The target was a DUF3305 domain-containing protein from Alphaproteobacteria.

Target sequence: MDKEVSMPLGVVVERREIDNPWQDWSWRPVAVIPGAPDVEAWTELSSDSVSVRYHAATLPLTLHRKETEAYRQNLSNNPPVVYVVLEPDDQPDTVYDYKPSSVTVSPYEAQDSLDSGEEIVEGVTMPDGMIGWVQAFVDAHHVDEPFKKRKRKRYATHDVEFGKPPPIAKKRGSRGDH

Starting design, a 76-residue minibinder: SKEEILEKAKYLVKNSKDPFEIFSYMLYVAENLLDEEHKKLMKEFIEKFKKFSDEEFFAKKGLFLDAFTFILESNN

This is the structural model for those sequences.
């Protein structure tokens, strides 16, 4: 079984008209499409009177065996999300103010992109089939943490009897059973 | 209606044991009910998923349904 798997994701970006003296448009990712073909240029998918949705790029979503804890945190959200990073597009003849630069299901990778300050980082709802696909990867590759718990227990030996991170939840199982 | 099409697609993805039954239905939708841009896109998705072994396809059939759903709903 592979240490990592990839799926190309089509990134859908919405341009929306805004009432703002500094700019005419807002830009945000709104969806991802598993298995999308590559595109050489933004391709209009749909529009209404105030907005247009584009297939703006196709980018690899890669799941890594070492990151399954991050994926578990994401899957516990309501709803789980795919993080899409848009970076400013400063090319002199660009029609589009941003371009998709990456996709991830790791909250940690998403936070690193936010730290730049110029990028847009948005979570779009993870489609139902993708939830299943990510969960299957986690189930197949997530390592039980008994050696992590043993390592933490040794690290905090003087305080560990009463200071375990979830000892309160564990202690709840002993409520009145005595 | 788009609801009826999606419900049948969900049923086939959930219950079919033959990937070509699923592909045939989605190709029928593309040829008869989608505009030229979305038809072309759907055909490209179908070609990519046809290259999987049956085992790989059934592991990823939810992703295929996700793509179909998006394409169907974005078609004007």
């Amino acid at each position: 079984m592979d240490k990592e798997v990839s799926m190309p994701l089509g990134v859908v970006v919405e341009r929306r008209e805004i009432d703002n003296p500094w700019q005419d448009w807002s830009w945000r990712p709104v969806a991802v499409i598993p298995g999308a073909p590559d595109v050489e240029a933004w391709t209009e998918l749909s529009s209404d009177s105030v907005s247009v949705r584009y297939h703006a790029a196709t980018l690899p979503l890669t799941l890594h065996r070492k990151e399954t804890e991050a994926y578990r945190q994401n899957l516990s959200n309501n709803p789980p999300v795919v993080y899409v990073v848009l970076e400013p597009d400063d090319q002199p003849d660009t029609v589009y103010d941003y371009k998709p630069s990456s996709v991830t299901v790791s909250p940690y990778e998403a936070q690193d992109s936010l730290d730049s300050g110029e990028e847009i980082v948005e979570g779009v709802t993870m489609p139902d089939g993708m939830i299943g696909w990510v969960q299957a990867f986690v189930d197949a590759h997530h390592v039980d943490e008994p050696f992590k718990k043993r390592k933490r227990k040794r690290y905090a030996t003087h305080d560990v009897e009463f200071g375990k991170p979830p000892p309160i939840a564990k202690k709840r199982g002993s409520r009145g059973d005595h | 209606s788009k609801e009826e099409i999606l419900e049948k697609a969900k049923y086939l993805v959930k219950n079919s044991k033959d990937p070509f039954e699923i592909f045939s239905y989605m190709l029928y939708v593309a040829e008869n009910l989608l505009d030229e841009e979305h038809k072309k896109l759907m055909k490209e998705f179908i070609e990519k998923f046809k290259k999987f072994s049956d085992e790989e396809f059934f592991a990823k059939k939810g992703l295929f349904l996700d793509a179909f759903t998006f394409i169907l709903e974005s078609n004007n």

The structures and binding effects described here, however plausible, were computed rather than measured.

The first candidate carried p.Asp66Gly, and its predicted effect on binding, judged against the starting design, was a large reduction. Asp66, in the binder's fourth helix, had rested against target Pro34, Pro127 and Gly129 and hydrogen-bonded to the backbone of Gly129 and Met130. Those two residues lie at the start of a helix, where exposed amides suit a carboxylate. Glycine had nothing to offer them, and no reliable complex emerged.

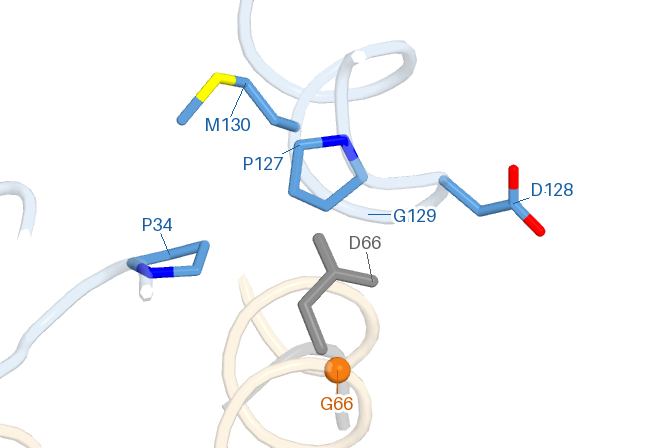
Binder p.Asp66Gly beside target Pro34 and Pro127 to Met130, with the old side chain in gray, the new residue in orange and the target's residues in blue. These views use one predicted model apiece and draw its polar contacts as dashes; some don't hold up in repeat predictions, and the text doesn't count them.

The predicted consequence of p.Asp66Phe was greatly weakened binding. The binder could no longer be placed with confidence. A phenyl ring supplies plenty of surface but no oxygen to accept hydrogen bonds from target Gly129 and Met130, and its bulk was apparently no substitute.

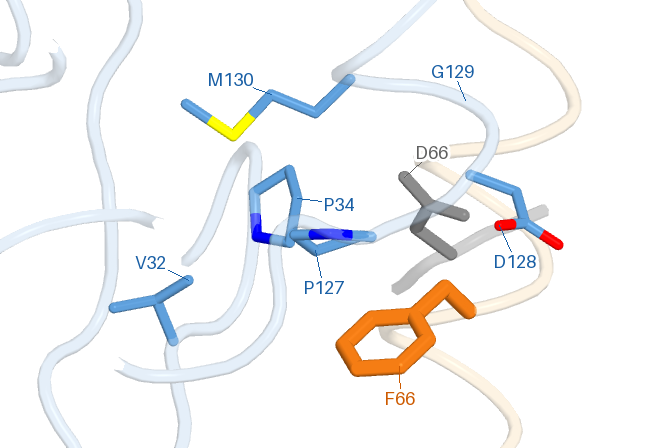
Binder p.Asp66Phe with target Val32, Pro34 and Pro127 to Met130.

What p.Ala67Asn did to modelled binding was weaken it severely. Binder Ala67, also in the fourth helix, had only grazed target Ile33 and Pro34. With asparagine the docking became uncertain, perhaps because a larger, polar group fitted poorly against that hydrophobic stretch of strand.

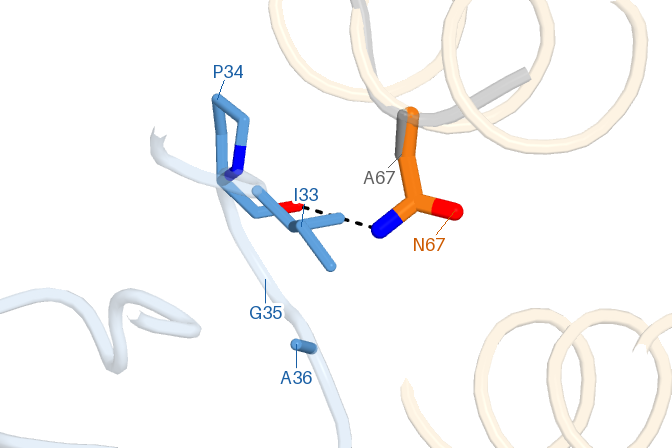
Binder p.Ala67Asn next to target Ile33 to Ala36.

The effect of p.Ala67Arg on predicted binding, relative to the running best, was a steep drop. No dependable arrangement was found for this long, charged replacement. Alanine's light contact with target Ile33 and Pro34 probably reflected a tight space with little room to fill.

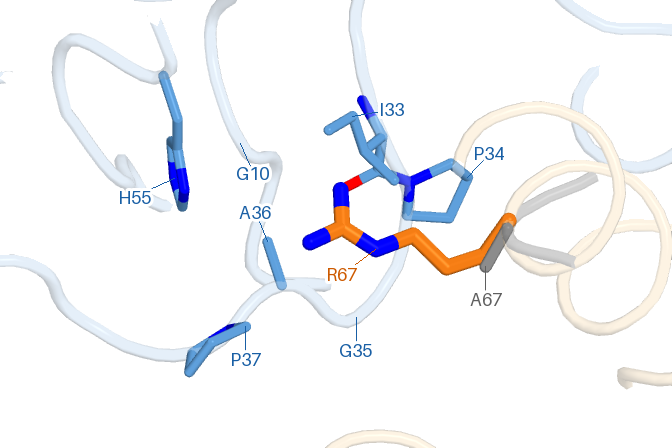
Binder p.Ala67Arg, laid onto the earlier design's pose, with target Gly10, Ile33 to Pro37 and His55.

For p.Leu63Val, the computed consequence was weakened binding. Leu63, in the binder's fourth helix, had reached target Met7, Pro34, Met130 and Trp133, whereas valine kept only Met7 and Pro34. The shorter side chain seemed unable to span this hydrophobic patch, and a new hydrogen bond from binder His38 to the backbone of target Leu45 did not make up the difference.

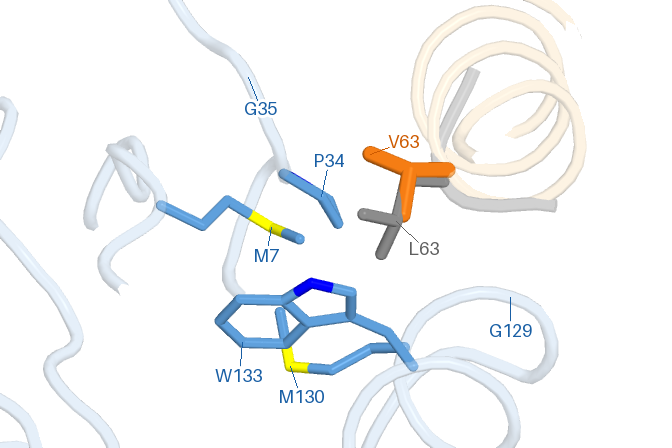
Binder p.Leu63Val among target Met7, Pro34, Met130 and Trp133.

What p.Phe45Tyr, p.Asp66Thr and p.Phe70Tyr together did to predicted binding was weaken it greatly. Phe45, in the binder's third helix, had covered target Ile33, Gly35, Ala36 and Pro37, while Phe70, in the fourth, had sat against target Val12, Ala31, Ile33 and Leu45. This candidate added hydroxyls at two largely nonpolar sites and removed the carboxylate. It gave no convincing complex, and the blame could not be divided among the mutations.

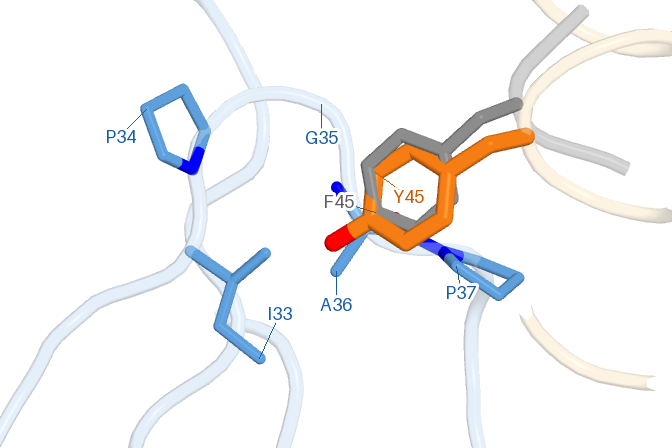
Binder p.Phe45Tyr alongside target Ile33 to Pro37.

The joint effect of p.Asp66Asn, p.Ala67Lys and p.Phe70Val on modelled binding was a large reduction from the running best. The binder's position was left unresolved. Losing the charge near target Gly129, crowding target Pro34 and withdrawing the ring from target Val12 and Leu45 could each have contributed.

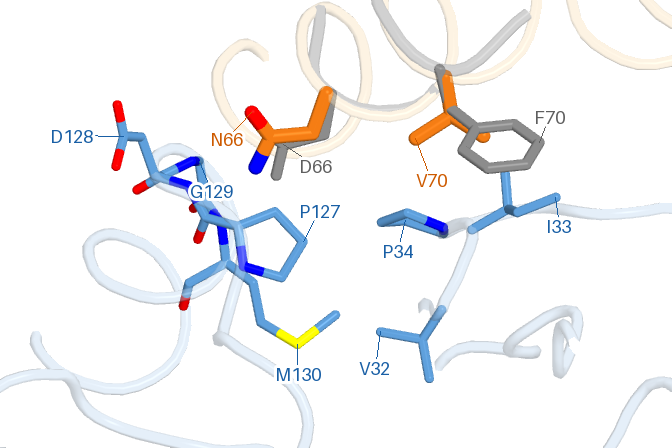
Binder p.Asp66Asn and p.Phe70Val, overlaid on the earlier design's pose, with target Val32 to Pro34 and Pro127 to Met130.

The expected consequence of p.Phe70Met was weaker binding. Methionine still met target Val12, Ala31 and Ile33 but lost Leu45, suggesting that a flexible chain covered these strands less well than a broad ring. Elsewhere, binder His38 gained packing and a backbone hydrogen bond with target Leu45, binder Lys48 reached target Pro37, and binder Phe45 lost target Ala36.

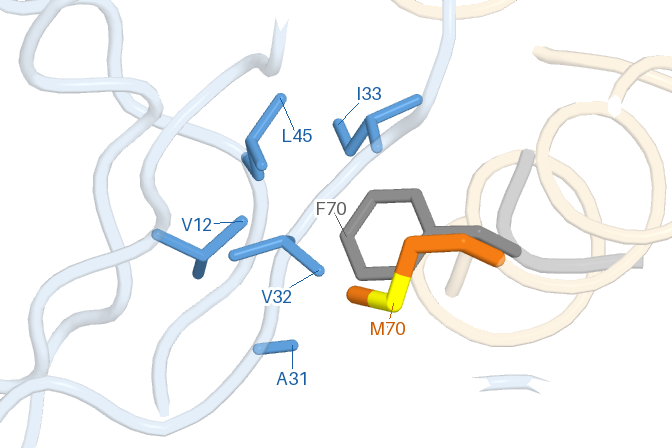
Binder p.Phe70Met facing target Val12, Ala31, Ile33 and Leu45.

What p.Asp66Gln did to computed binding was weaken it sharply. Glutamine can accept hydrogen bonds, yet no trustworthy binding mode appeared. Being neutral and longer, it presumably could not reproduce aspartate's hold on the backbone of target Gly129 and Met130.

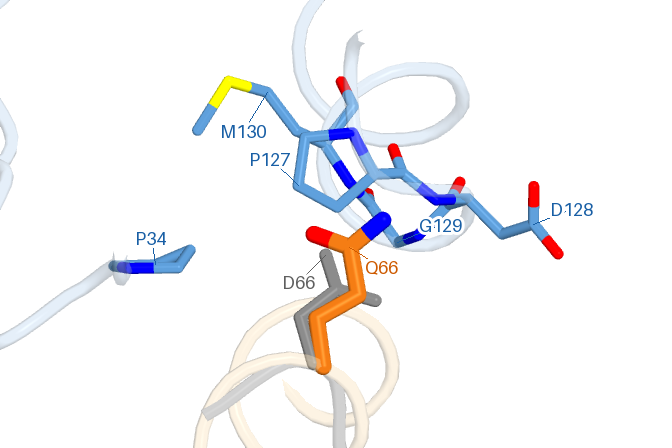
Binder p.Asp66Gln, placed on the earlier design's pose, near target Pro34 and Pro127 to Met130.

Judged against the running best, the predicted effect of p.Asp66Glu was a large loss of binding. Glutamate kept the charge and added just one methylene, but the docking still became unreliable. I took this to mean that the start of the target helix needed the carboxylate at a particular distance and angle.

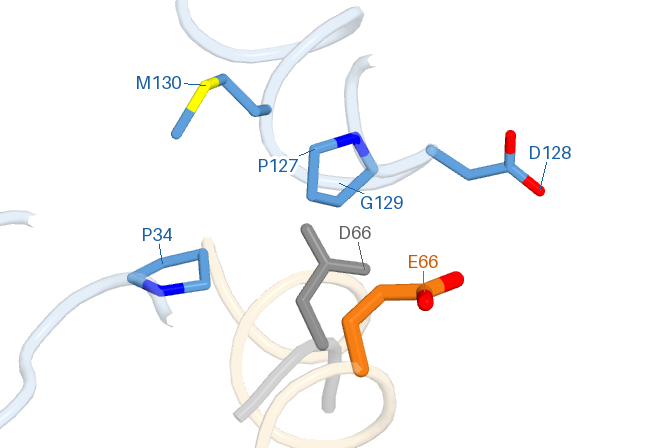
Binder p.Asp66Glu with target Pro34 and Pro127 to Met130.

The modelled consequence of p.Lys48His was strengthened binding. Lys48, in the binder's third helix, had hydrogen-bonded to the backbone of target Ala36, whereas histidine lay against Gly35 in the same loop. Glycine leaves its backbone accessible, and a flat ring resting there may have been worth more than a hydrogen bond from a mobile lysine. This candidate became the running best, and His48 was carried forward.

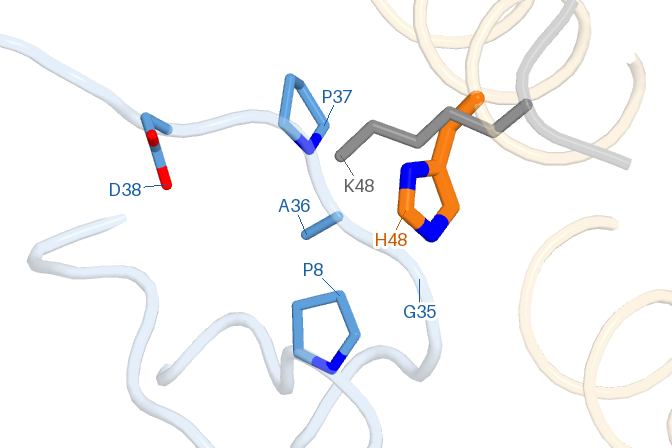
Binder p.Lys48His beside target Pro8 and Gly35 to Asp38.

What p.Asp66Glu, p.Ala67Leu and p.Phe70Leu did to predicted binding was cut it far below that of the new running best. There was no credible complex to inspect. Glutamate had already been damaging alone, so the result said little about either leucine near target Ile33.

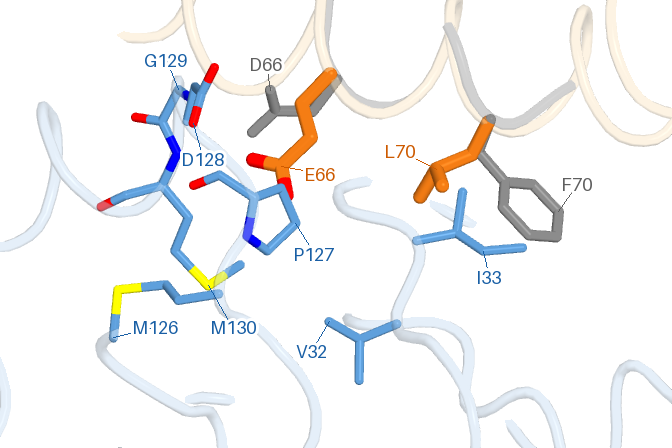
Binder p.Asp66Glu and p.Phe70Leu, laid onto the earlier design's pose, with target Val32, Ile33 and Met126 to Met130.

The effect of p.Phe70Met on computed binding, now with binder His48 present, was a large reduction. This time the binder had no well-defined placement. The result again favored phenylalanine against target Val12, Ala31, Ile33 and Leu45, although the contacts did not explain why the penalty had grown.

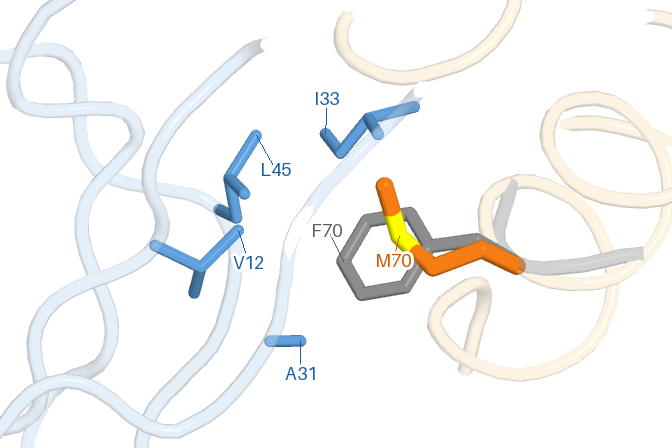
Binder p.Phe70Met, superposed on the earlier design's pose, with target Val12, Ala31, Ile33 and Leu45.

With p.Asp66Met, the predicted consequence was weakened binding. Methionine touched target Met7, Pro34, Gly129 and Met130, but the backbone hydrogen bonds and the Pro127 contact were gone, and the binder shifted. Its His48 moved from target Gly35 to Pro37, its Glu37 and Leu63 gained target Ser46 and Gly35 respectively, and its Glu44 and Phe49 lost target Pro37 and Gly35. A pliable hydrophobic chain apparently replaced only part of what aspartate had supplied.

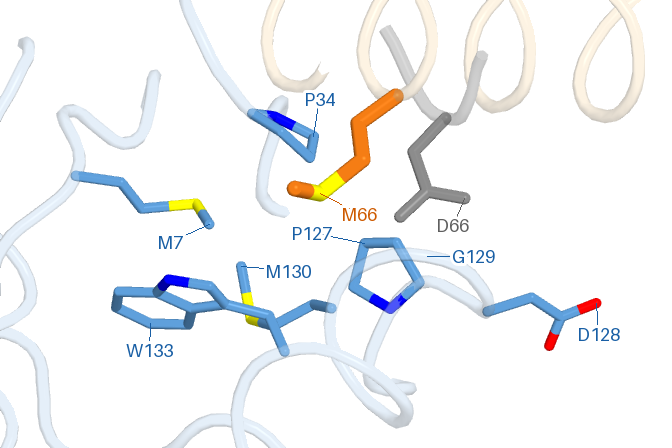
Binder p.Asp66Met among target Met7, Pro34, Pro127 to Met130 and Trp133.

What p.Phe45Tyr alone did to modelled binding was weaken it greatly. Tyrosine retained the contacts with target Ile33, Gly35, Ala36 and Pro37 and even added a hydrogen bond to the Ala36 backbone, so the contacts did not account for the loss. One possibility was that accommodating the hydroxyl cost more than the bond returned.

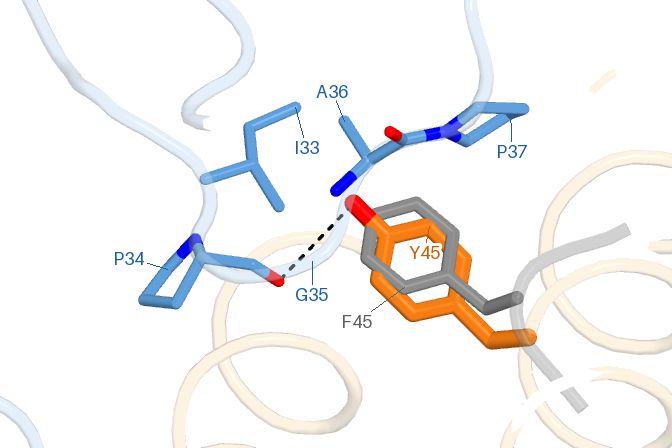
Binder p.Phe45Tyr against target Ile33 to Pro37.

The combined effect of p.Glu37Thr, p.Asp66Met and p.Ala67Leu on predicted binding, set against the running best, was a severe reduction. Glu37, in the binder's third helix, had merely brushed target Glu44. Methionine at binder position 66 had allowed a defined complex on its own, but this candidate did not. Leucine crowding target Ile33 and Pro34 would fit the other results at binder position 67, though its part was not isolated.

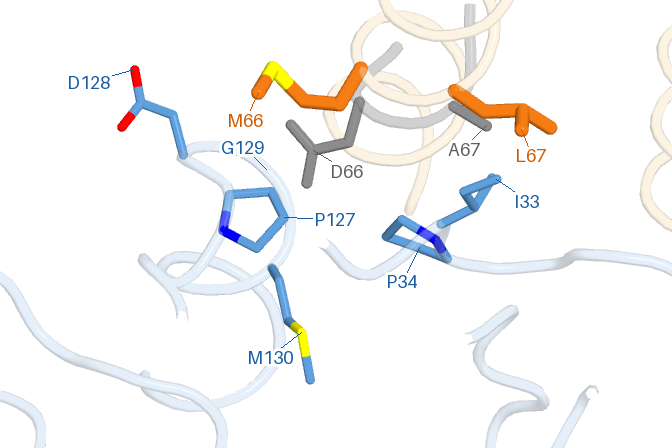
Binder p.Asp66Met and p.Ala67Leu with target Ile33, Pro34 and Pro127 to Met130.

The computed consequence of p.Glu3Lys, p.Phe45Thr and p.Lys60Gln was greatly strengthened binding. Position 3, in the binder's first helix, had no consistent target contact before or after. Binder Thr45 kept only target Gly35 from phenylalanine's footprint. In the fourth helix, Lys60 had leaned on target Met7, while Gln60 just skimmed Met7 and Trp133. Meanwhile binder Glu37, His38 and Phe52 gained contacts with target Thr43, Leu45 and Met7, respectively. A smaller residue at binder position 45 may have let its neighbours settle closer, but no single mutation could be credited. All three were carried forward in the new running best.

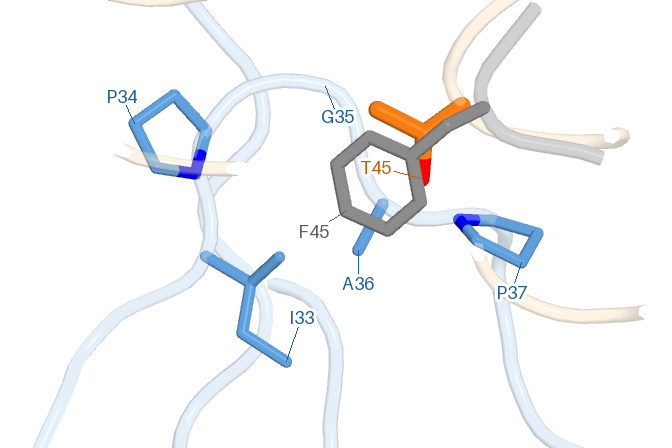
Binder p.Phe45Thr beside target Ile33 to Pro37.

What p.Glu37Lys did to predicted binding was leave it about as it was. Glutamate's contact with target Thr43 gave way to a hydrogen bond from lysine to the backbone of target Glu44, and binder His38 lost its contact with target Leu45. The gains and losses seemed to cancel, and the mutation was not kept.

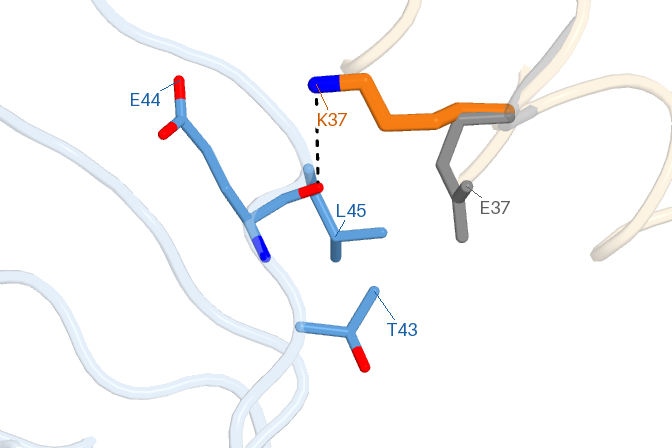
Binder p.Glu37Lys next to target Thr43, Glu44 and Leu45.

The best design overall carried p.Glu3Lys, p.Phe45Thr, p.Lys48His and p.Lys60Gln. Its interface was modelled with confidence, and it was predicted to bind far better than the starting design.

Final sequence: SKKEILEKAKYLVKNSKDPFEIFSYMLYVAENLLDEEHKKLMKETIEHFKKFSDEEFFAQKGLFLDAFTFILESNN

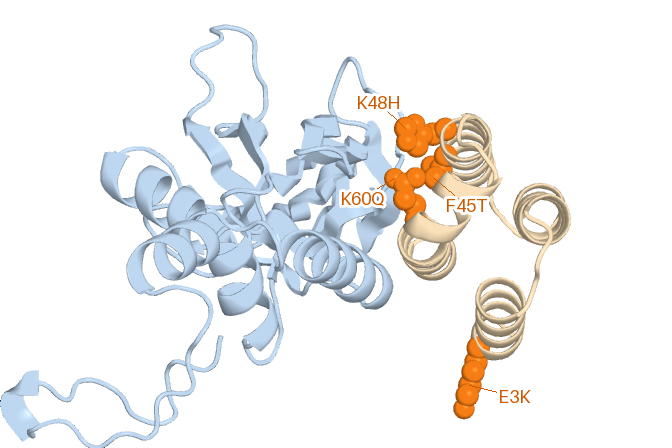
The whole final complex, with the target in pale blue, the binder in pale orange and the side chains that differ from the start as orange spheres.

Against this target, the predictions favored a binder anchored by its fourth helix. That meant aspartate at 66 for the backbone of target Gly129 and Met130, leucine at 63 to reach target Met130 and Trp133, a small alanine at 67 over target Pro34, and phenylalanine at 70 across target Val12, Ala31, Ile33 and Leu45. Binder Phe49, Phe52 and Ile71 extended this hydrophobic face. Along the target's Gly35 to Pro37 loop, where binder Leu41 and Glu44 also rested, they favored histidine at 48 and, at least alongside binder Lys3 and Gln60, threonine at 45. Binder position 37 accepted either glutamate or lysine. The predictions argued against replacing the binder's Asp66, even with glutamate, enlarging its Ala67, shortening its Leu63, giving up the ring of its Phe70, or putting tyrosine at its position 45.